The target is a nucleotidyltransferase domain-containing protein from Chitinophagaceae.

Target sequence: MAPVVENNIEKIIEACKLMQVKSLHVFGSAARGNDFSSESDIDFLYSMEIDEQGLTKGNFDYFDLLWKLEEITGRKVDLVADKKIRNKYFAESIASDKVKVYEA

Starting minibinder sequence: MSEEEYEREIKEYAERLKKQGFSEEQLETFIKISEDPRKALNLLIENGSDDEELMFELAELILKAQGRPEEAEEYKRGIRKYVKTLLQ

Folding the sequences together gives this model.
């Protein structure tokens, strides 16, 4: 796991708790740590519980989570919804390298 | 923007969502929450919208109606990042 994630992990976990995120993983170069550069975006995978109206339960807001993770890490963030992965090869790649940051 | 102009614009927007396959229940929910830009955009995101320009137009519409047009660019940046994740 890249130092930028490890060094900020308590702040990341606190943000997840406040927004009632179900799970958060890091994946890609930030999870592997061996090909992560100063120019790399941080890839996060999140999951939420959804109500019958199609709205996220709790305090979740995609923009708040995105902006908060960028603020905490000082990096550009790509925030991928677990349930919204359309490409099976992308899903398999994430599954192979993801590292858990938080699970409710 | 007058309340009447906003209501007309948001109903027209909802018809475009219907053409993209949103159900009557989803459209009713959208109309109910449309005055909240966060809830409106999150509804589109959670229901799998991938039309970047349609979401840009929504952000602009709601924020203009609330006298907050300068915030639109940060919402658009978030929308661009969201759509990028769908195309990977």
């Amino acid at each position: 796991m890249a130092p930028v994630v490890e060094n900020n992990i308590e702040k990341i976990i606190e943000a997840c708790k406040l927004m009632q995120v179900k799970s958060l993983h890091v994946f890609g170069s930030a999870a592997r740590g061996n090909d992560f550069s100063s120019e790399s975006d941080i890839d996060f995978l999140y999951s939420m519980e959804i109500d019958e109206q199609g709205l996220t339960k709790g305090n979740f807001d995609y923009f708040d989570l995105l902006w908060k993770l960028e603020e905490i890490t000082g990096r550009k963030v790509d925030l991928v919804a677990d349930k919204k992965i359309r490409n099976k090869y992308f899903a398999e790649s994430i599954a192979s390298d993801k590292v858990k940051v938080y699970e409710a | 923007m007058s309340e009447e102009e906003y209501e007309r614009e948001i109903k027209e927007y909802a018809e475009r969502l219907k053409k993209q396959g949103f159900s009557e229940e989803q459209l009713e929910t959208f109309i109910k929450i449309s005055e909240d830009p966060r809830k409106a955009l999150n509804l589109l995101i959670e229901n799998g919208s991938d039309d970047e320009e349609l979401m840009f137009e929504l952000a602009e519409l709601i924020l203009k109606a609330q006298g907050r047009p300068e915030e639109a660019e940060e919402y658009k940046r978030g929308i661009r990042k969201y759509v990028k994740t769908l195309l990977q």

Every structure and every effect on binding described here comes from computation, not from an experiment.

## Round 1

Is E46K/Y75F worth making in the binder? Probably not; binding is predicted to fall, so the starting design remains the incumbent. The binder's E46 forms a salt bridge with the target's K83 and rests against its I50. Lysine reverses the charge and gives up both, instead hydrogen-bonding to the backbone of the target's F60. The binder's F75 keeps tyrosine's contact with the target's W67 but loses F63. The charge reversal is a plausible cause, though neither change is tested alone.

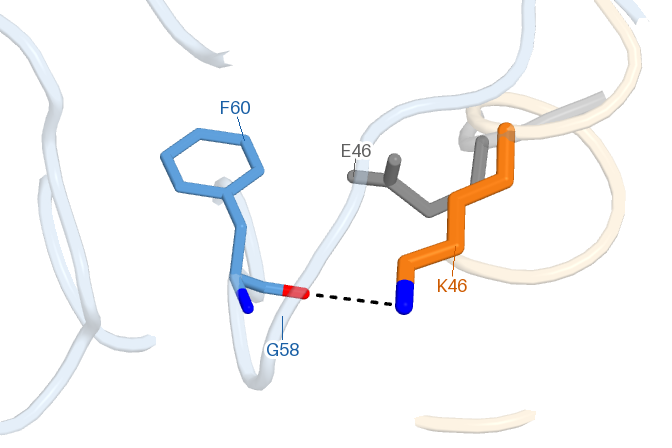
E46K near the target's G58 and F60, with the old binder laid onto the new pose; close-ups show old side chains in gray, new ones in orange and target residues in blue. Dashes in these pictures mark polar contacts in a single prediction; the discussion ignores those that don't recur across predictions.

## Round 2

How would binding shift if the binder took on L41I/E46R/G48F? It would likely weaken sharply, and the variant cannot be placed reliably on the target. Arginine again puts a positive charge where glutamate paired with the target's K83. The binder's loop residue G48, whose backbone hydrogen-bonds to the target's R86, may also need glycine's flexibility, and isoleucine reshapes the side chain facing the target's F63.

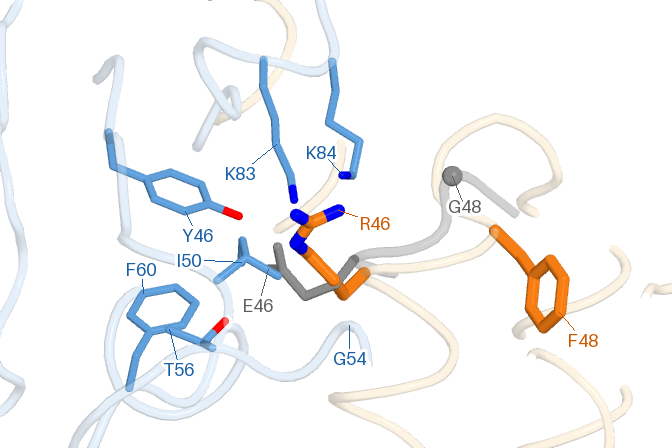
E46R/G48F laid onto the earlier design's pose, near the target's I50, K83 and K84.

## Round 3

What does E25K/K84I/L86G do to affinity? Predicted affinity drops steeply, with no dependable model of the complex. The binder's E25 is peripheral, but its K84 forms salt bridges with the target's D41 and D78, which isoleucine cannot do. Glycine removes the side chain resting on the target's R86 and may loosen the binder's last helix.

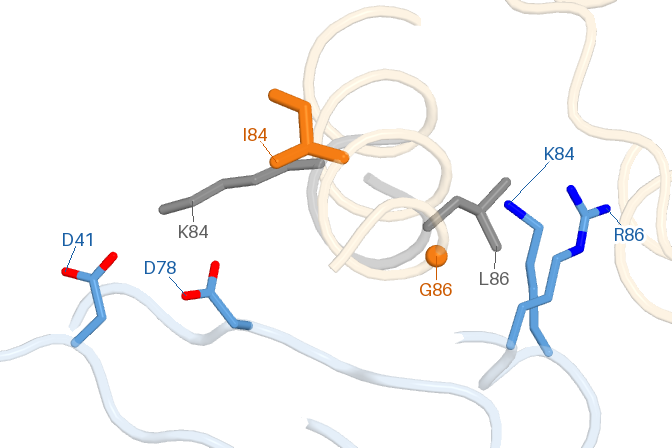
L86G/K84I with the target's D41, D78 and R86.

## Round 4

Would E25D/I79L pay off? Probably not; a large loss of binding is predicted, and the binding mode becomes uncertain. The binder's E25 only grazes the target, while its I79 sits against the target's F63. Leucine's different branching might fit less well there, but the contacts do not explain so large a fall from such mild changes.

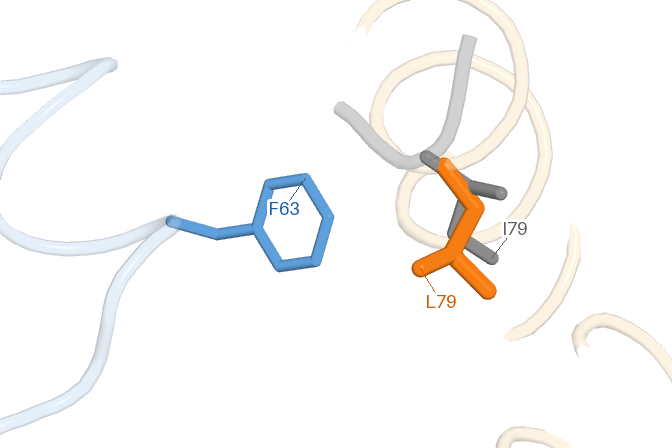
I79L beside the target's F63.

## Round 5

How would binding respond to G78S/K81R? It would probably strengthen a great deal, and this variant becomes the incumbent. In the binder's last helix, G78 hardly reaches the target. Serine nestles against the target's F63 and W67 and hydrogen-bonds to the tryptophan, apparently filling a small gap.

At binder position 81, lysine lies along the target's L66 and pairs with its E70 and D78. Arginine pairs with D41 and D78 instead, keeping the hydrogen bond to the target's V77 backbone. Its broad charged tip suits neighboring carboxylates, which may offset its closeness to the target's positive K76. Either change could account for the gain.

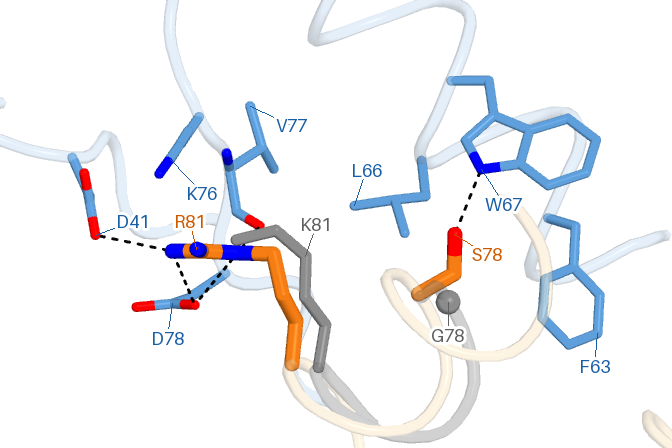
K81R/G78S with the target's D41, F63, W67, K76 and D78.

## Round 6

What effect does N42Q/Y75F have on affinity? Modelled affinity falls far below the incumbent's. In the binder's third helix, N42 lies against the target's D61 and hydrogen-bonds to its Y62 backbone. The longer glutamine keeps that bond but leans on F60 and Y62 instead. The binder's F75 still touches the target's F63 and W67. With so much preserved, the contacts leave the size of the loss unexplained.

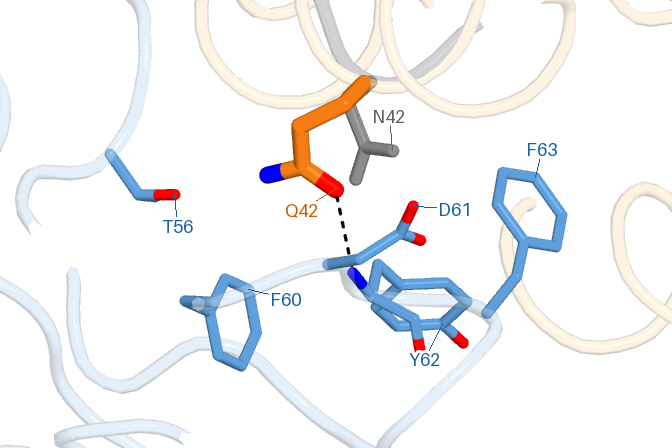
N42Q among the target's F60, D61 and Y62.

## Round 7

Is E25N/E74K/I79V a useful set of changes? Probably not; weaker binding is predicted, and the incumbent stays. Binder position 25 remains peripheral. Lysine at 74 still leans on the target's W67 and removes a like-charge encounter with its E70, which ought to help. Valine at 79 still reaches the target's F63 but, being smaller, may cover it less well. No contact clearly explains the decline.

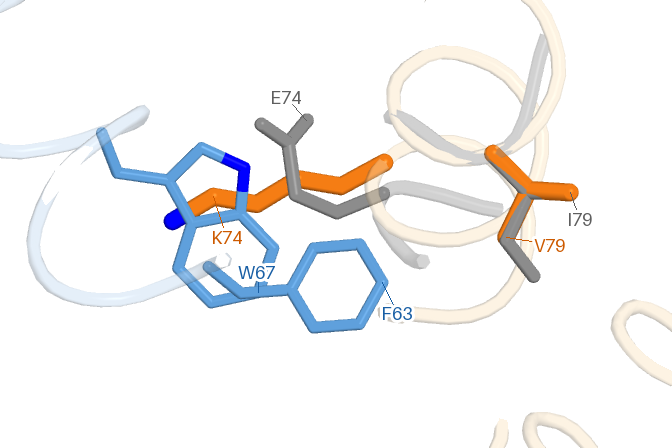
E74K/I79V beside the target's F63 and W67.

## Round 8

Which way would I79N/K84L move binding? It would likely become much weaker, and no trustworthy complex emerges. Asparagine puts a polar amide where the binder's I79 met the ring of the target's F63. Leucine removes the charge that paired the binder's K84 with the target's D41 and D78. Both look like poor chemical matches.

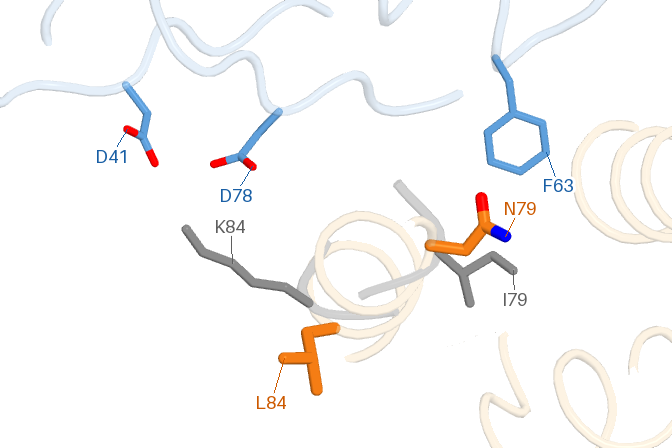
K84L/I79N with the target's D41, F63 and D78.

## Round 9

What happens to affinity with N42Q/Y75K/Q88L? Computed affinity decreases sharply, and the binder's placement is unresolved. Lysine replaces the binder's aromatic Y75, which lay against the target's F63 and W67, with a flexible, charged chain that probably suits them poorly. Glutamine again lengthens binder position 42, and leucine alters the terminal residue touching the target's F90.

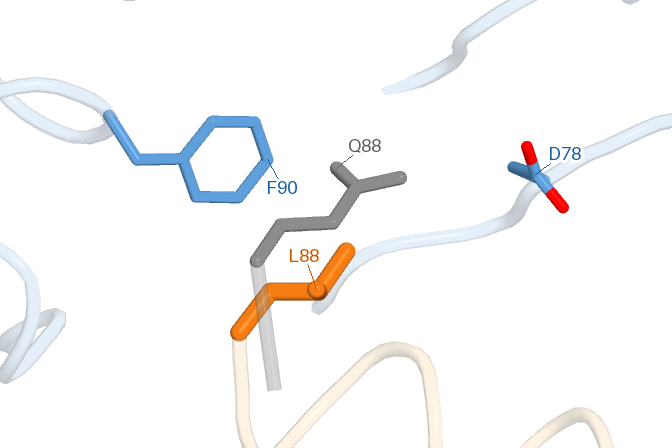
Q88L near the target's D78 and F90.

## Round 10

Is there anything to gain from I45V/Y82F? Probably, yes. Stronger binding is predicted, and both changes pass into the new incumbent. The binder's V45 touches the target's Y62 and F63, as isoleucine did, and its F82 meets Y62, as tyrosine did. The partners are unchanged, so the contacts offer no explanation. Trimming a methyl and a hydroxyl may let the binder settle more snugly around these rings.

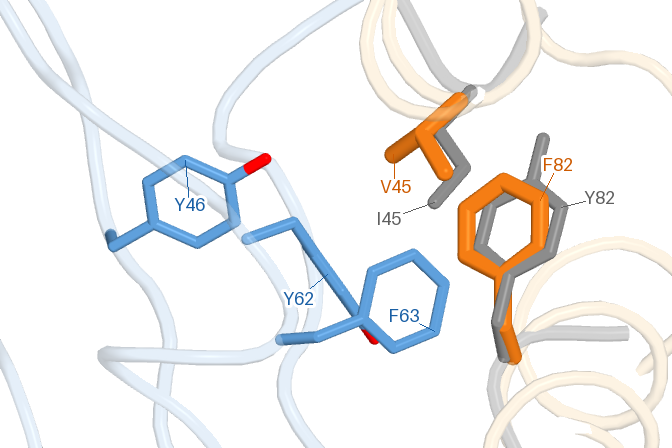
I45V/Y82F with the target's Y46, Y62 and F63.

## Round 11

How would binding fare with N42F/L43W/Y75L? It would likely weaken greatly, with no convincing bound arrangement. Phenylalanine lacks the amide that lets the binder's N42 hydrogen-bond to the target's Y62 backbone. Leucine at 75 takes a ring away from the target's F63 and W67. Tryptophan adds bulk near the target's L55, but its own effect cannot be separated out.

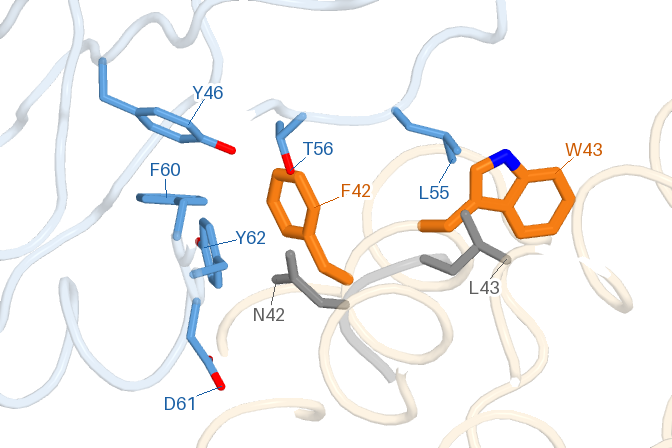
N42F/L43W near the target's L55, D61 and Y62.

## Round 12

What does L43V/F82H mean for affinity? Predicted affinity decreases substantially. Valine at binder position 43 only brushes the target's L55, much as leucine did. The clearer difference is at 82, where the smaller, more polar histidine loses phenylalanine's firm contact with the target's Y62. The binder's S78 also stops resting on the target's W67, and its D50 loses a salt bridge to the target's R86.

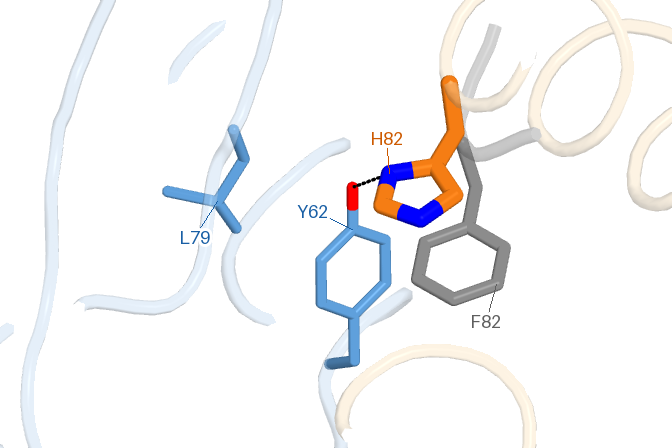
F82H beside the target's Y62 and L79.

## Round 13

Is N42M/S78L worth a try? Probably not; binding is predicted to fall a long way, and the modelled complex is unreliable. Neither new side chain can replace the hydrogen bond it removes, from the binder's N42 to the target's Y62 backbone or from its S78 to the target's W67. Leucine may also be too large for serine's niche.

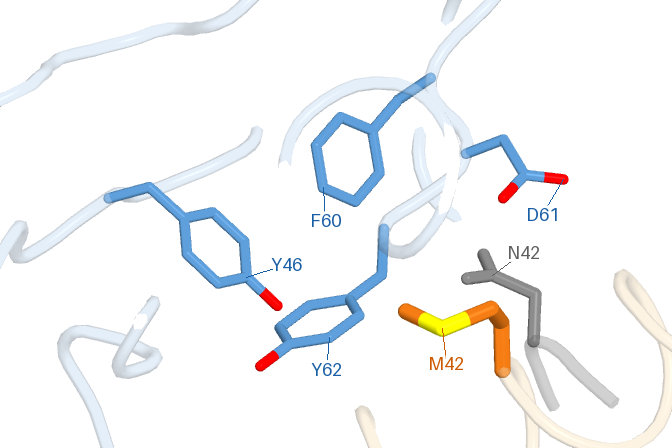
N42M near the target's F60, D61 and Y62.

## Round 14

How would binding change under E74V/T85W/Q88L? It would likely be far weaker, with no clear placement on the target. The binder's compact T85 fits against the target's D78 and V80, where tryptophan could crowd the strand. Valine shortens the side chain reaching the target's W67 and is less at home in a helix, while leucine again replaces the glutamine beside the target's F90.

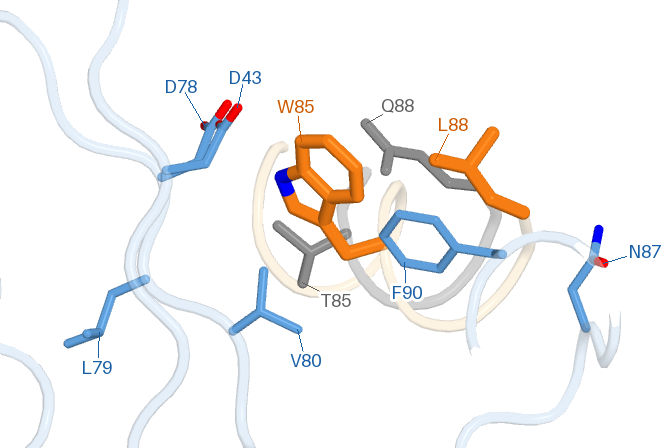
T85W/Q88L near the target's D78, V80, N87 and F90.

## Round 15

What is the effect of E46D/L87A/Q88E on affinity? Modelled affinity drops heavily, and the binder's position is in doubt. The binder's E46 now hydrogen-bonds to the target's T56, and aspartate may keep the charge without the necessary reach. The binder's L87 hardly meets the target, while glutamate at 88 would put extra charge beside the target's nonpolar F90.

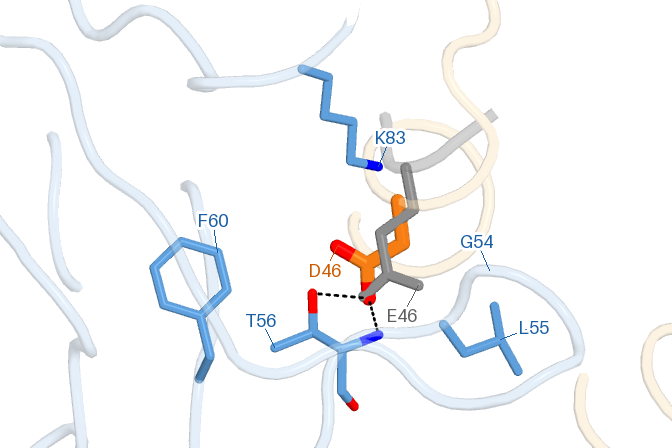
E46D near the target's T56, F60 and K83.

## Round 16

Would the binder benefit from L41M/V45I? Probably not; much weaker binding is predicted. The binder's M41 still meets the target's F63, and I45 meets Y62 and F63, but the whole binder shifts. Its Y75 leaves the target's W67, and its hydrogen bonds to T56 and R86 disappear. Isoleucine was accommodated at 45 in earlier incumbents, so methionine or the combination may be what displaces it.

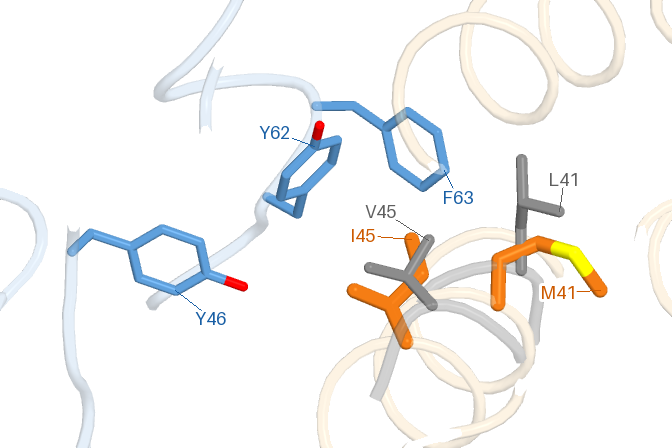
V45I/L41M with the target's Y46, Y62 and F63.

## Round 17

Where would L43E/E46K/D50G take binding? It would likely fall steeply, leaving no credible bound model. Glycine removes the salt bridge between the binder's D50 and the target's R86. Lysine at 46 brings a positive charge near the target's K83, and glutamate at 43 brings a negative one near its oily L55. Any of these could be costly.

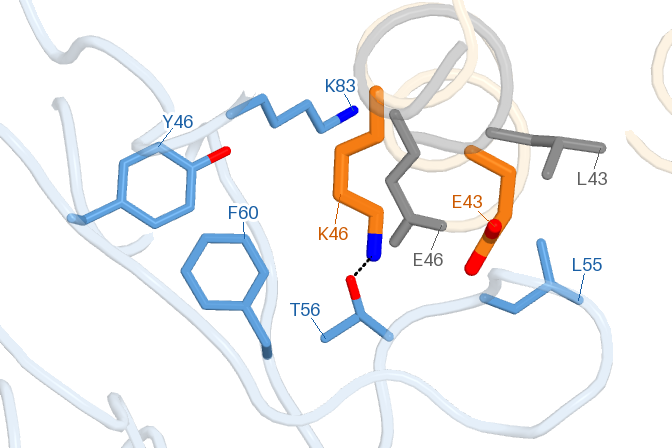
E46K/L43E near the target's L55, T56 and K83.

## Round 18

How does D50Q/F82L affect affinity? Computed affinity decreases greatly. The binder's neutral Q50 loses aspartate's salt bridge and only skims the target's R86. Its L82 makes just glancing contact with the target's Y62, where phenylalanine sat firmly. Together with round 12, this suggests that position 82 needs a full six-membered ring, although both rounds also lose the R86 salt bridge.

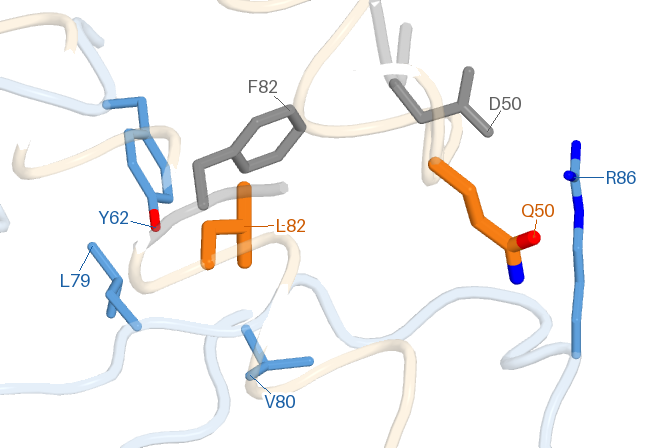
F82L/D50Q with the target's Y62, L79, V80 and R86.

## Round 19

Is L43Y/N47Q/E74R worth adopting? Probably, yes. A gain in binding is predicted, and all three changes are kept. Where the binder's L43 barely reached the target's L55, tyrosine lies against both G54 and L55, plausibly because a flat ring covers this loop well. The binder's Q47 just grazes G54, whereas asparagine had no steady contact. Its R74 stays against the target's W67, where a positive charge can interact favorably with the ring.

Elsewhere, the binder's I33 meets the target's L55, its R38 pairs with D61, and its N42 hydrogen-bonds to T56. Its E46 loses the bond to T56, and its K84 the salt bridge to D78. Tyrosine adds the most obvious new contact, but the credit belongs to the set.

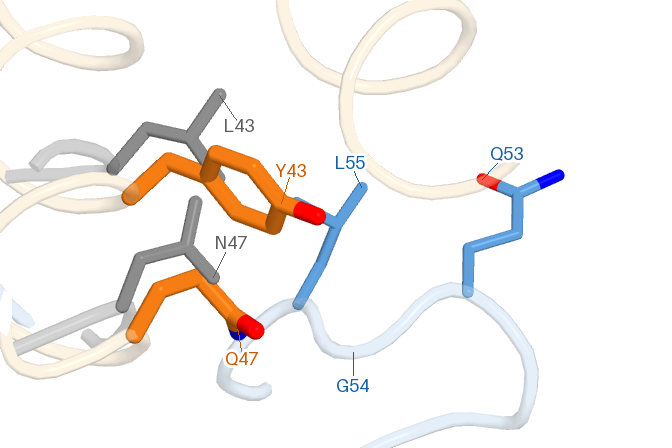
L43Y/N47Q beside the target's Q53, G54 and L55.

## What the target wants

The best design overall is the one from round 19. It carries L43Y/I45V/N47Q/E74R/G78S/K81R/Y82F, has a confidently modelled interface, and is predicted to bind far better than the start.

Final sequence: MSEEEYEREIKEYAERLKKQGFSEEQLETFIKISEDPRKALNYLVEQGSDDEELMFELAELILKAQGRPEEAERYKRSIRRFVKTLLQ

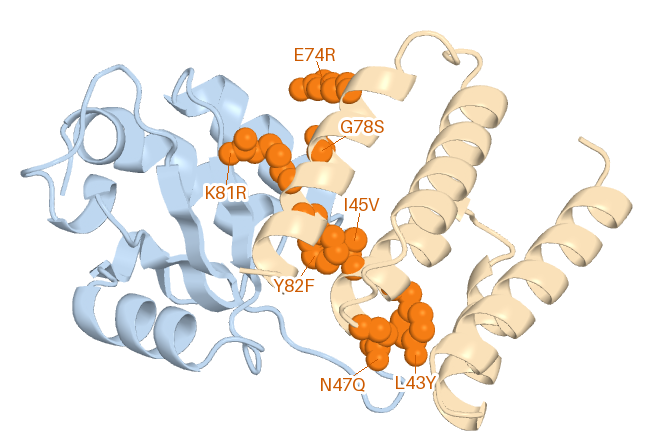
The final complex, with the target in pale blue, the binder in pale orange and side chains that differ from the start as orange spheres.

The predictions favor a close fit around the target's aromatic Y62, F63 and W67. The binder supplies compact hydrophobic side chains with L41, V45 and I79, rings with Y75 and F82, a small hydrogen-bonding residue with S78, and a long one against W67 with R74. Nearby, its T29, I33 and Y43 cover the target's L55.

Around this core, the predictions favor complementary charges: the binder's R38 for the target's D61 and D64, R81 for D41 and D78, E46 for K83, and D50 for R86. The binder's N42 offers a short amide to the target's T56 and Y62 backbone, its G48 bonds to R86 through the backbone, and its T85 and Q88 rest on the target's V80 and F90.

The predictions disfavor positive charge at binder position 46, loss of the acid at 50, longer side chains at 42, bulk at 78 or 85, and smaller or more polar residues at 79 and 82. Every variant that replaces L41, Y75, K84 or Q88 also fares worse. Because changes always come in groups, these preferences are inferences, not effects isolated at single positions.